Editing a minibinder against an antibiotic biosynthesis monooxygenase

The target was an antibiotic biosynthesis monooxygenase from Syntrophobacteraceae, and the binder was a miniprotein of 63 residues.

Target sequence: MIHASLRMKFASNKLAEARKTLCEMVERTRFSQGCLGCNVYQGLLERNVLLFEEWWETQADLERHLRSDPYRHVILVIEMAAECPEIRFSEITHSSGLETLEKTRRSYRELA

Starting binder sequence: MREERLKEAFKRYRRTVKRYRENKASSKELSEPLFELLDEADNDLEKVIDLISVRFEVIFAKR

Computed backbone of the complex, before any changes:
Amino acid sequence: MIHASLRMKFASNKLAEARKTLCEMVERTRFSQGCLGCNVYQGLLERNVLLFEEWWETQADLERHLRSDPYRHVILVIEMAAECPEIRFSEITHSSGLETLEKTRRSYRELA
Amino acid sequence: MREERLKEAFKRYRRTVKRYRENKASSKELSEPLFELLDEADNDLEKVIDLISVRFEVIFAKR
């Protein structure tokens, strides 16, 4: 599983358009083959920061998406940003969910 | 021919990026040379990233 993170900062006069474009790209990205999820977030304290997040089944699925015509609009948003974006691709080989929290709290109670 | 078209697309892109950052061009005006540049690079992401990297510091070809 691959996690893609794209963090961008915008000048105030360019933020609204960038946000609108990324919102439109979320739905298109969610329908791409191998996409496990896609969202865009705005910072609460850093109001001019947008985070575009994607989850992909395989590296091949990610690479096909990155070369796709729809992704051109994400590249445009990168060029709209005020500075060099922070981009990170991470391979996830292990993950856990709520069960880790439940087990941890159950074990703590048993020790007490 | 392809190399020459790529050079010309890149020059148009650079000029428009400058105008965009100076608030003298719209995002629509920026998209046109950007997408043209992507077409000339055959949507090769590595080449495109090298070409459009902020500050124009990334080498166009790694080999």

The starting site was largely helical. The target presented a greasy patch of Ile75, Leu76 and Met80, bordered by Arg72, His73 and Glu79, with Asn13, Lys14 and Glu17 to one side. The binder laid its second helix along this patch, with support from its first.

Nothing was assayed: all structures and effects on binding were model predictions. Each variant was made from, and compared with, the best design so far, called the incumbent.

1. With Y13F, S27T, F56P and A61E, the complex was predicted to be tighter than with the starting binder. Thr27, in the binder's second helix, kept the serine's hydrogen bond to target Glu17 and its contact with Met80, and now also packed against Glu17 and Leu76, as might be expected from an added methyl group. Binder Phe13 still rested on target Glu79 but lacked the tyrosine's hydrogen bond. Positions 56 and 61 made no steady contact before or after. The pose shifted, and binder Asn43 gained a hydrogen bond to target Asp69. No edit could be credited alone, and all four were carried forward.

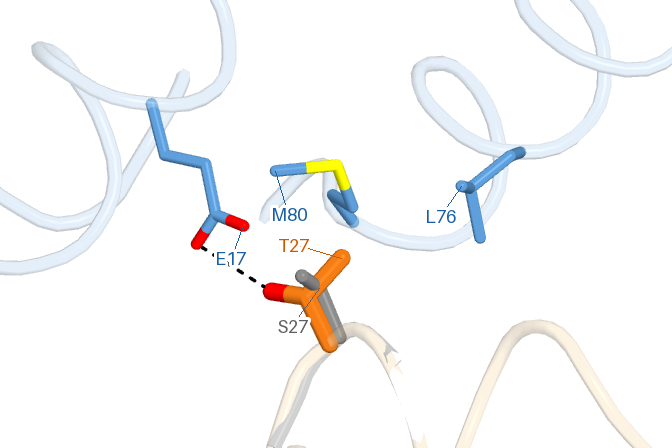
S27T beside target Glu17, Leu76 and Met80, with the old side chain gray, the new one orange and target residues blue. Each close-up shows one of several predicted models, with close polar atoms joined by dashes; the discussion ignores those that don't recur across predictions.

2. Introduced into this binder, R21E was a predicted setback. Arg21, in the first helix, had only grazed target Glu79 and Ala81, and the glutamate grazed Lys14 instead. The pose moved, costing the hydrogen bonds from binder Asn23 to target Lys14 and from binder Asn43 to target Asp69. A negative charge was probably unwelcome so near Glu79, and the arginine stayed.

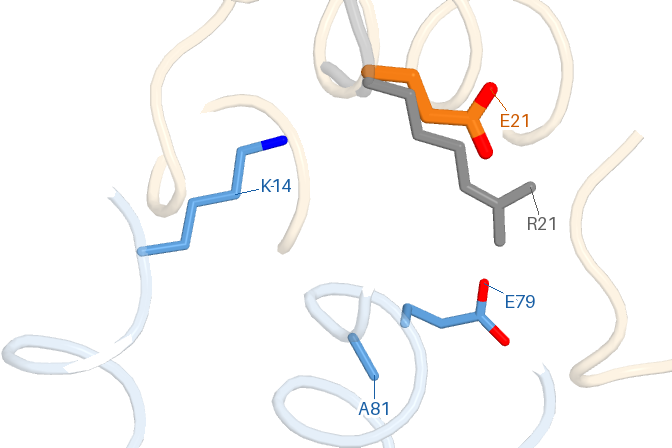
R21E with target Lys14, Glu79 and Ala81.

3. The variant combining N23T, S31A, L34M and E61Q showed far poorer predicted binding and was discarded. It could not be placed on the target with confidence. In the incumbent, Asn23 had hydrogen-bonded to target Asn13 and Lys14, Ser31 had touched Leu76, and Leu34 had covered Ile75 and Leu76. Disturbing both polar and greasy contacts may have been too much, but the blame could not be divided.

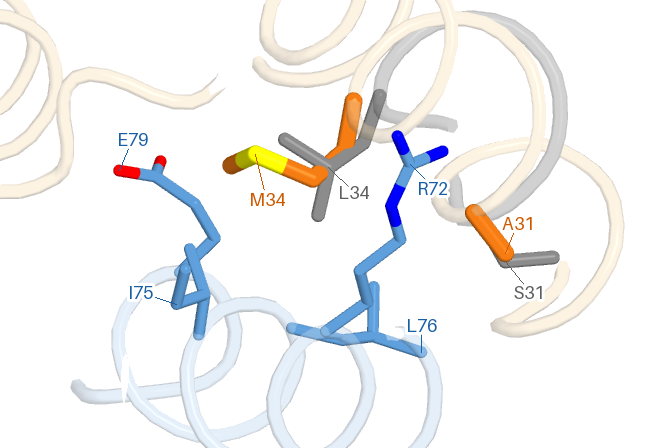
L34M and S31A with target Arg72, Ile75, Leu76 and Glu79.

4. For S31Q, the prediction was essentially unchanged binding. Glutamine lay against target Leu76 as serine had, and in a shifted pose binder Val54 reached target Ile78. This second-helix position evidently had room for a longer polar side chain but gained little from it, so Ser31 remained.

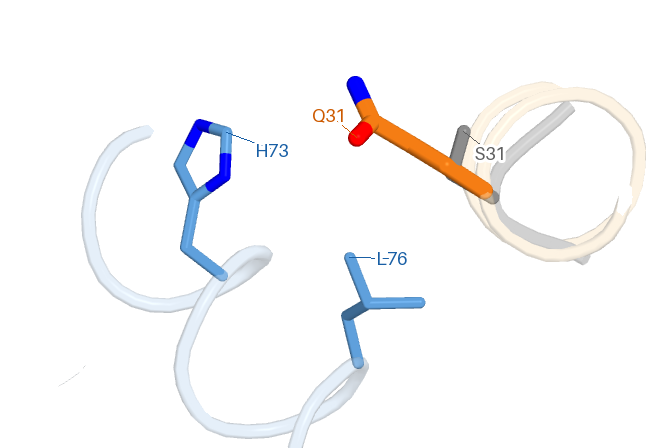
S31Q with target His73 and Leu76.

5. Predicted binding dropped sharply with R21Q, L30F, L34A and E57R, which were not kept. No reliable pose emerged. Binder Leu30 had packed on target Leu76 and Glu79, and Leu34 on Ile75 and Leu76. Enlarging one leucine while truncating the other plausibly spoiled the fit of the second helix, although neither edit was tested alone.

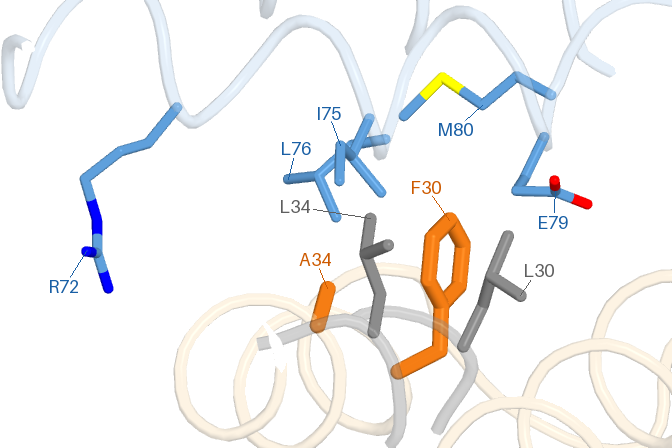
L30F and L34A with target Arg72, Ile75, Leu76, Glu79 and Met80.

6. The binder bearing E57K was predicted to form a tighter complex and became the incumbent. Glu57 had made no steady contact, whereas Lys57 formed backbone-to-backbone hydrogen bonds with target Pro85 and Ile87, pairing the binder's strand with a strand of the target. In the new pose, binder Arg21 made a salt bridge to target Glu79, Val17 packed on that same glutamate, and Asn43 packed on target Arg67. Since the bonds at position 57 used only the main chain, the side chain's role was presumably indirect. Replacing a negative charge with a positive one may have eased the approach to a stretch carrying target Glu83 and Glu86.

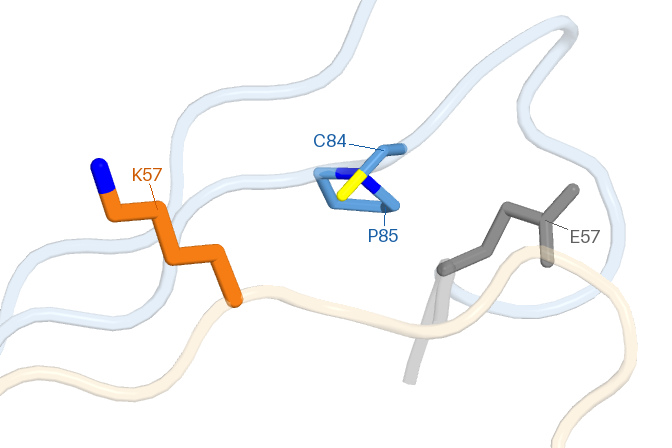
E57K with target Cys84 and Pro85, the old binder laid onto the new pose.

7. S53T was a setback for predicted binding and was dropped. In the loop before the binder's strand, both serine and threonine hydrogen-bonded to target Glu79 through backbone and side chain. The contacts did not explain the loss, though a branched residue may have suited the loop's shape less well.

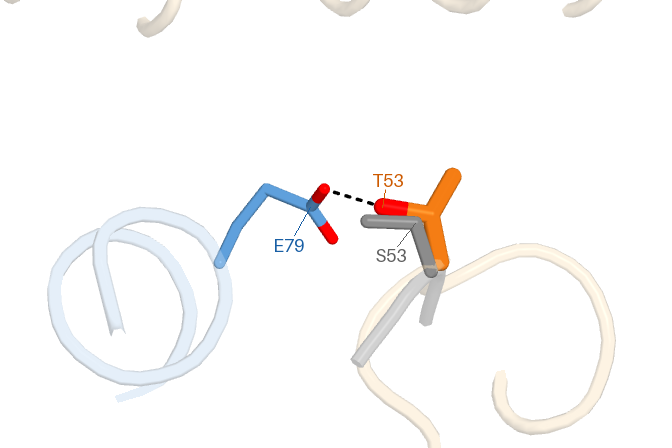
S53T with target Glu79.

8. The N23D variant showed about the same predicted binding and was not adopted. In the loop between the binder's first two helices, hydrogen bonds to target Asn13 and Lys14 gave way to a salt bridge with Lys14. It looked like an even trade, as is common for exposed ion pairs that compete with water.

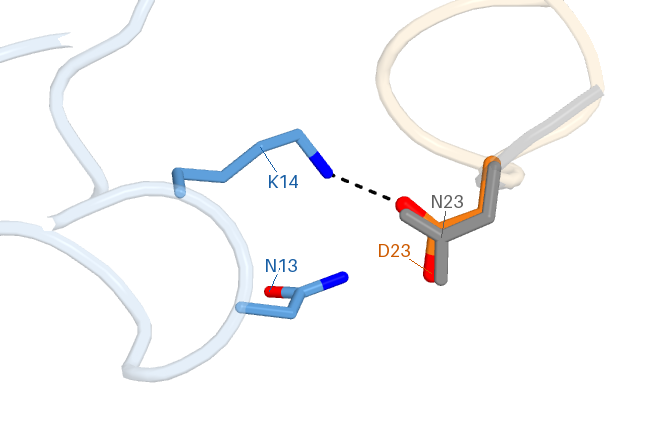
N23D with target Asn13 and Lys14.

9. For F35L, D44E, V54I and E61D together, the prediction was greatly weakened binding, and the incumbent stood. The edits were chemically conservative, yet no trustworthy pose remained. Binder Phe35 had packed on target Arg72 and His73, Asp44 had formed a salt bridge with Arg67, and Val54 had rested on Ile78 and Pro85. Binder Glu61, idle when first introduced, by now had a salt bridge to target Arg88, a hydrogen bond to Ser90 and backbone pairing with Phe89 and Glu91. Any of these could have depended on exact side-chain length or shape.

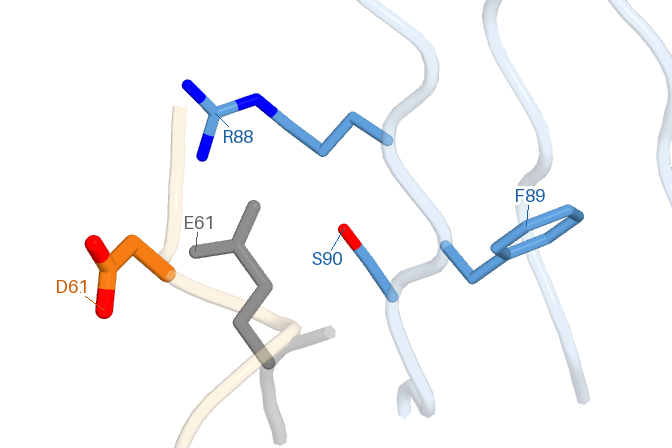
E61D with target Arg88, Phe89 and Ser90, the variant laid onto the earlier design's pose.

10. With K62R, predicted binding stayed about where it was. Near the end of the binder's strand, lysine had packed on target Glu91, while arginine only brushed it. The charge was preserved and the lost packing seemed to matter little. Lys62 was retained.

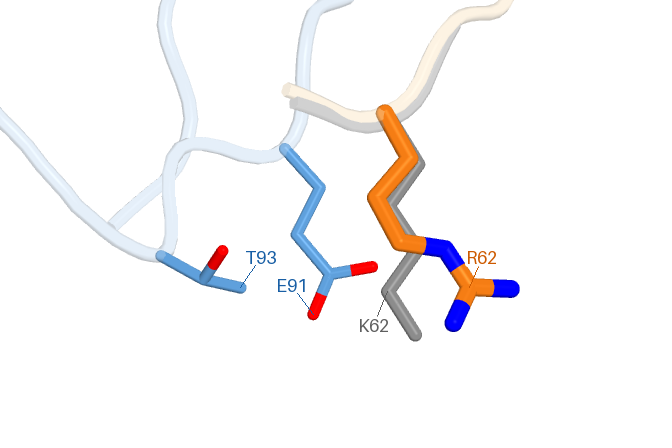
K62R with target Glu91 and Thr93.

11. The complex with F35S was predicted to be much looser, and the edit was rejected. Phe35, in the binder's second helix, had lain against target Arg72 and His73, whose flat side chains make good partners for an aromatic ring. With serine there, the binder had no convincing placement. This single edit marked the phenylalanine as a likely anchor, and suggested that F35L might have contributed to the loss in variant 9.

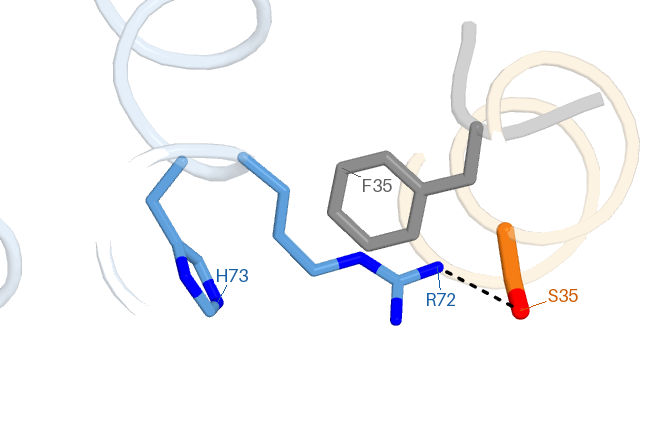
F35S with target Arg72 and His73.

12. Introducing K57W set predicted binding back, so the lysine stayed. Tryptophan packed on target Glu79, Glu83, Cys84 and Pro85 and made hydrogen bonds to Glu79 and the Ala81 backbone. However, the pose shifted and position 57 no longer paired with target Pro85 and Ile87. Binder Arg21 also lost its hydrogen bonds to the backbone of target Glu79 and Ala81. The broad new contact apparently did not repay what it displaced.

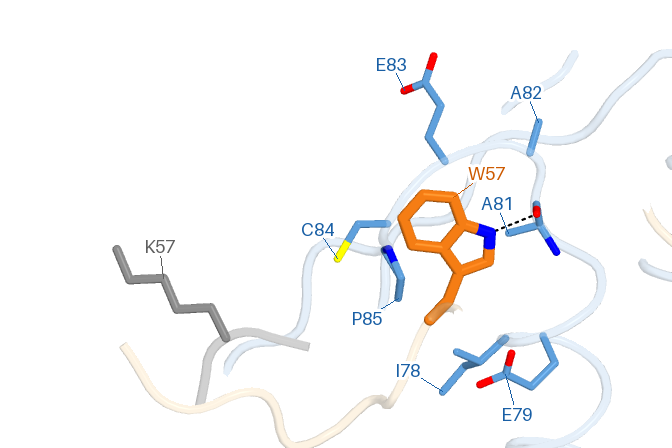
K57W with target Ile78, Glu79 and Ala81 through Pro85, the old binder laid onto the new pose.

13. The I59F variant showed much poorer predicted binding and was set aside. In the middle of the binder's strand, phenylalanine kept the isoleucine's packing on target Glu86 and Arg88 and its backbone pairing with Ile87 and Phe89. Elsewhere, binder Asn43 let go of target Arg67 and Val17 left Glu79, while Tyr20 gained a hydrogen bond to target Lys14. The local contacts did not account for so large a loss. Isoleucine's branched shape, which favors strands, may simply have fitted better.

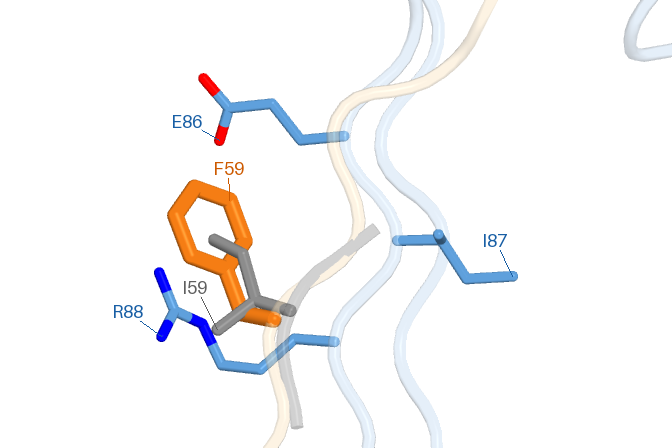
I59F with target Glu86, Ile87 and Arg88.

14. For I52L, the prediction was improved binding, and the edit was carried forward. In the loop leading to the binder's strand, isoleucine had packed on target Glu79, whereas leucine reached Ile75. Binder Val54 picked up contact with Glu79, while Val17 lost its packing there and Arg21 its salt bridge. Giving a hydrocarbon side chain a hydrophobic partner seems to have outweighed those losses.

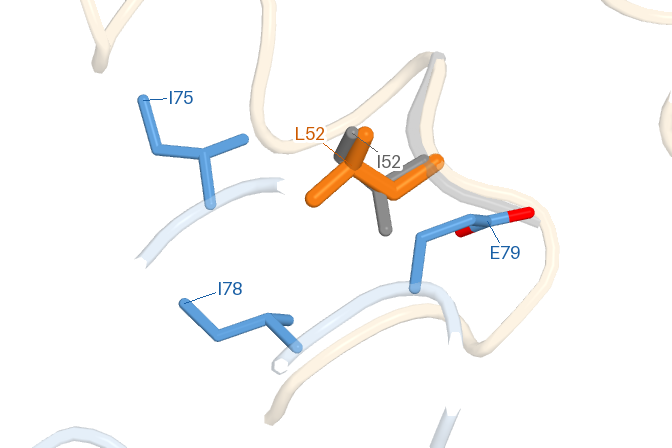
I52L with target Ile75, Ile78 and Glu79.

15. Predicted binding fell steeply with F13L, N23Y, L34Q and N43D, and the set was discarded. The variant had no dependable pose. Binder Asn43 had hydrogen-bonded to the target's Arg67 backbone, Asp69 and Arg72, and aspartate would put a like charge beside Asp69. Glutamine at binder position 34 would bring a polar group onto target Ile75 and Leu76. Both were plausible culprits, but the edits at positions 13 and 23 also altered residues that had touched the target.

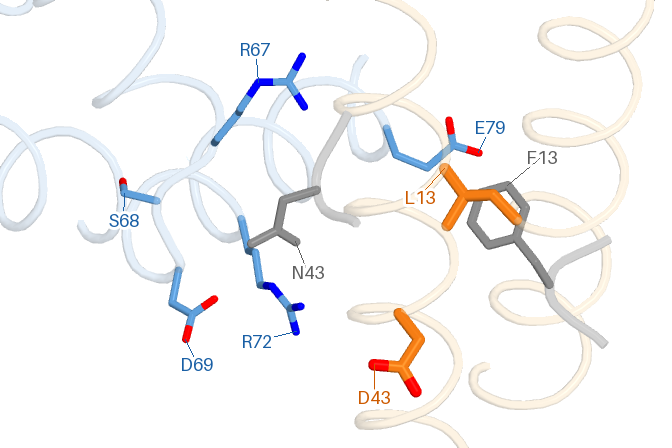
N43D and F13L with target Arg67, Ser68, Asp69, Arg72 and Glu79, the variant laid onto the earlier design's pose.

16. The binder bearing E61L was predicted to form a far looser complex, so the glutamate stayed. Leucine kept backbone pairing with target Phe89 and touched Ser90, but lost the salt bridge to Arg88, the hydrogen bond to Ser90 and the pairing with Glu91. Neighboring binder Lys62 also came away from target Glu91. The carboxylate probably helped fasten this end of the strand in a way that a hydrocarbon could not.

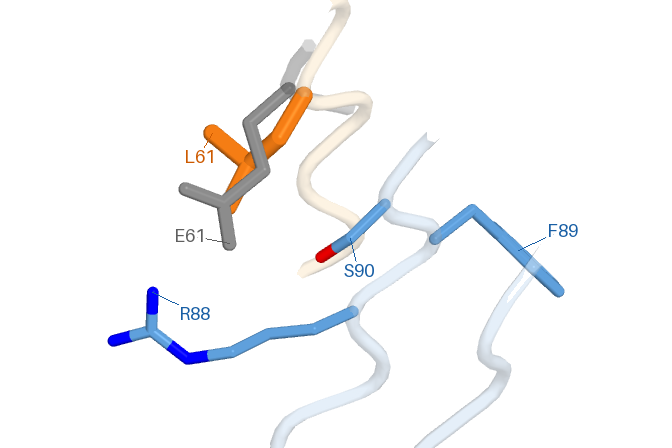
E61L with target Arg88, Phe89 and Ser90.

17. F60I was a neutral change for predicted binding and was not taken up. Binder Phe60 had packed on target Phe89, which isoleucine scarcely reached. That ring-to-ring contact appeared dispensable, at least with another hydrophobic, strand-favoring residue in its place.

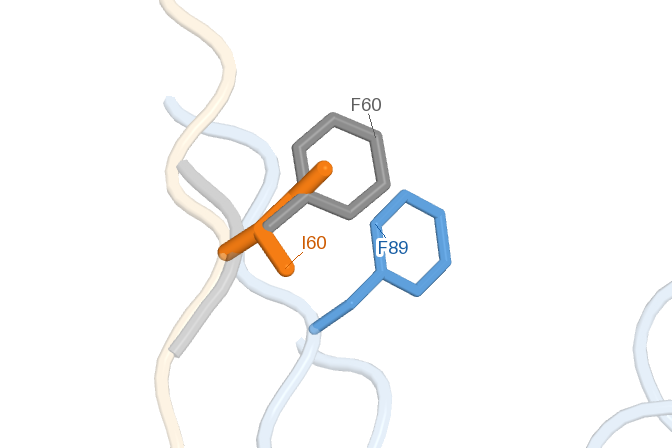
F60I with target Phe89.

18. The variant with L38W, K57R, V58M and F60A showed far poorer predicted binding and was rejected. Binder Trp38 still packed on target Arg72 and Ile75, and Arg57 and Met58 kept their predecessors' strand contacts, but Ala60 lost target Phe89. Binder Asp39 and Asn43 both lost their polar bonds to target Arg72, and Asp39 came close to the like-charged target Asp69. The bulky tryptophan may have upset this network, though its effect was not isolated.

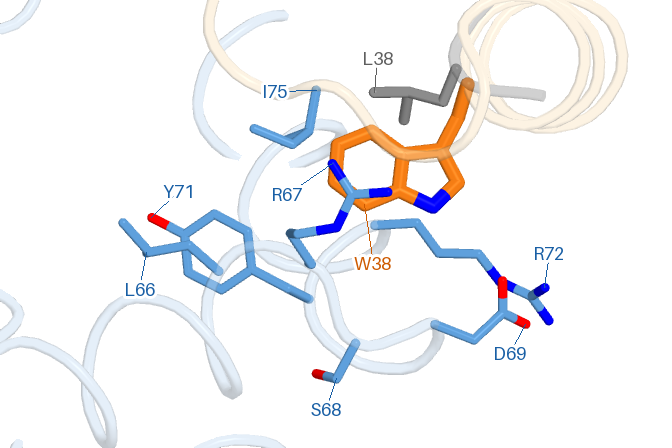
L38W with target Leu66 through Asp69, Tyr71, Arg72 and Ile75.

The best design overall was variant 14, carrying Y13F, S27T, I52L, F56P, E57K and A61E. It was predicted to bind far better than the starting binder, with a confidently modelled interface.

Final binder sequence: MREERLKEAFKRFRRTVKRYRENKASTKELSEPLFELLDEADNDLEKVIDLLSVRPKVIFEKR

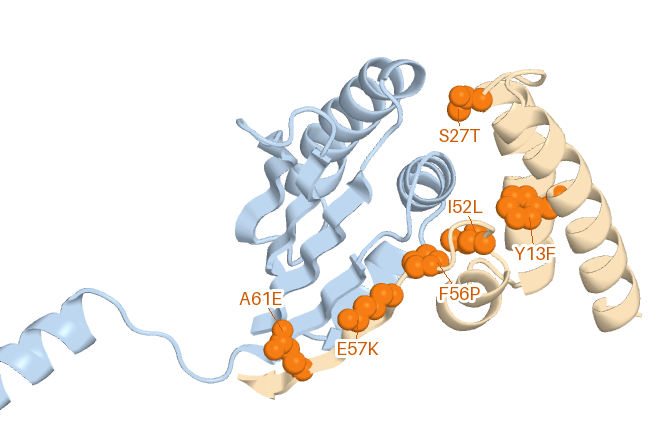
The whole final complex, with the target pale blue, the binder pale orange and the side chains that differ from the start as orange spheres.

The predictions favored a binder that gripped both the target's helical patch and its strand. On the patch, that meant Phe35 against target Arg72 and His73, and leucines at binder positions 30, 34, 38 and 52 across Ile75 and Leu76, although the first three were only ever changed alongside other edits. Around it, the best design placed binder Thr27 by target Glu17, Arg21 and Ser53 by Glu79, and Asp39, Asn43 and Asp44 by Arg67 and Arg72.

Along the target's strand, the predictions favored backbone pairing from Pro85 to Thr93, with lysine at binder position 57, isoleucine at 59, and glutamate at 61 to meet target Arg88 and Ser90. Binder positions 23, 31, 60 and 62 tolerated similar residues without gain. The changes to avoid were a small polar residue at 35, acids at 21 or 57, threonine at 53, bulky aromatics at 57 or 59, and a hydrocarbon in place of the carboxylate at 61.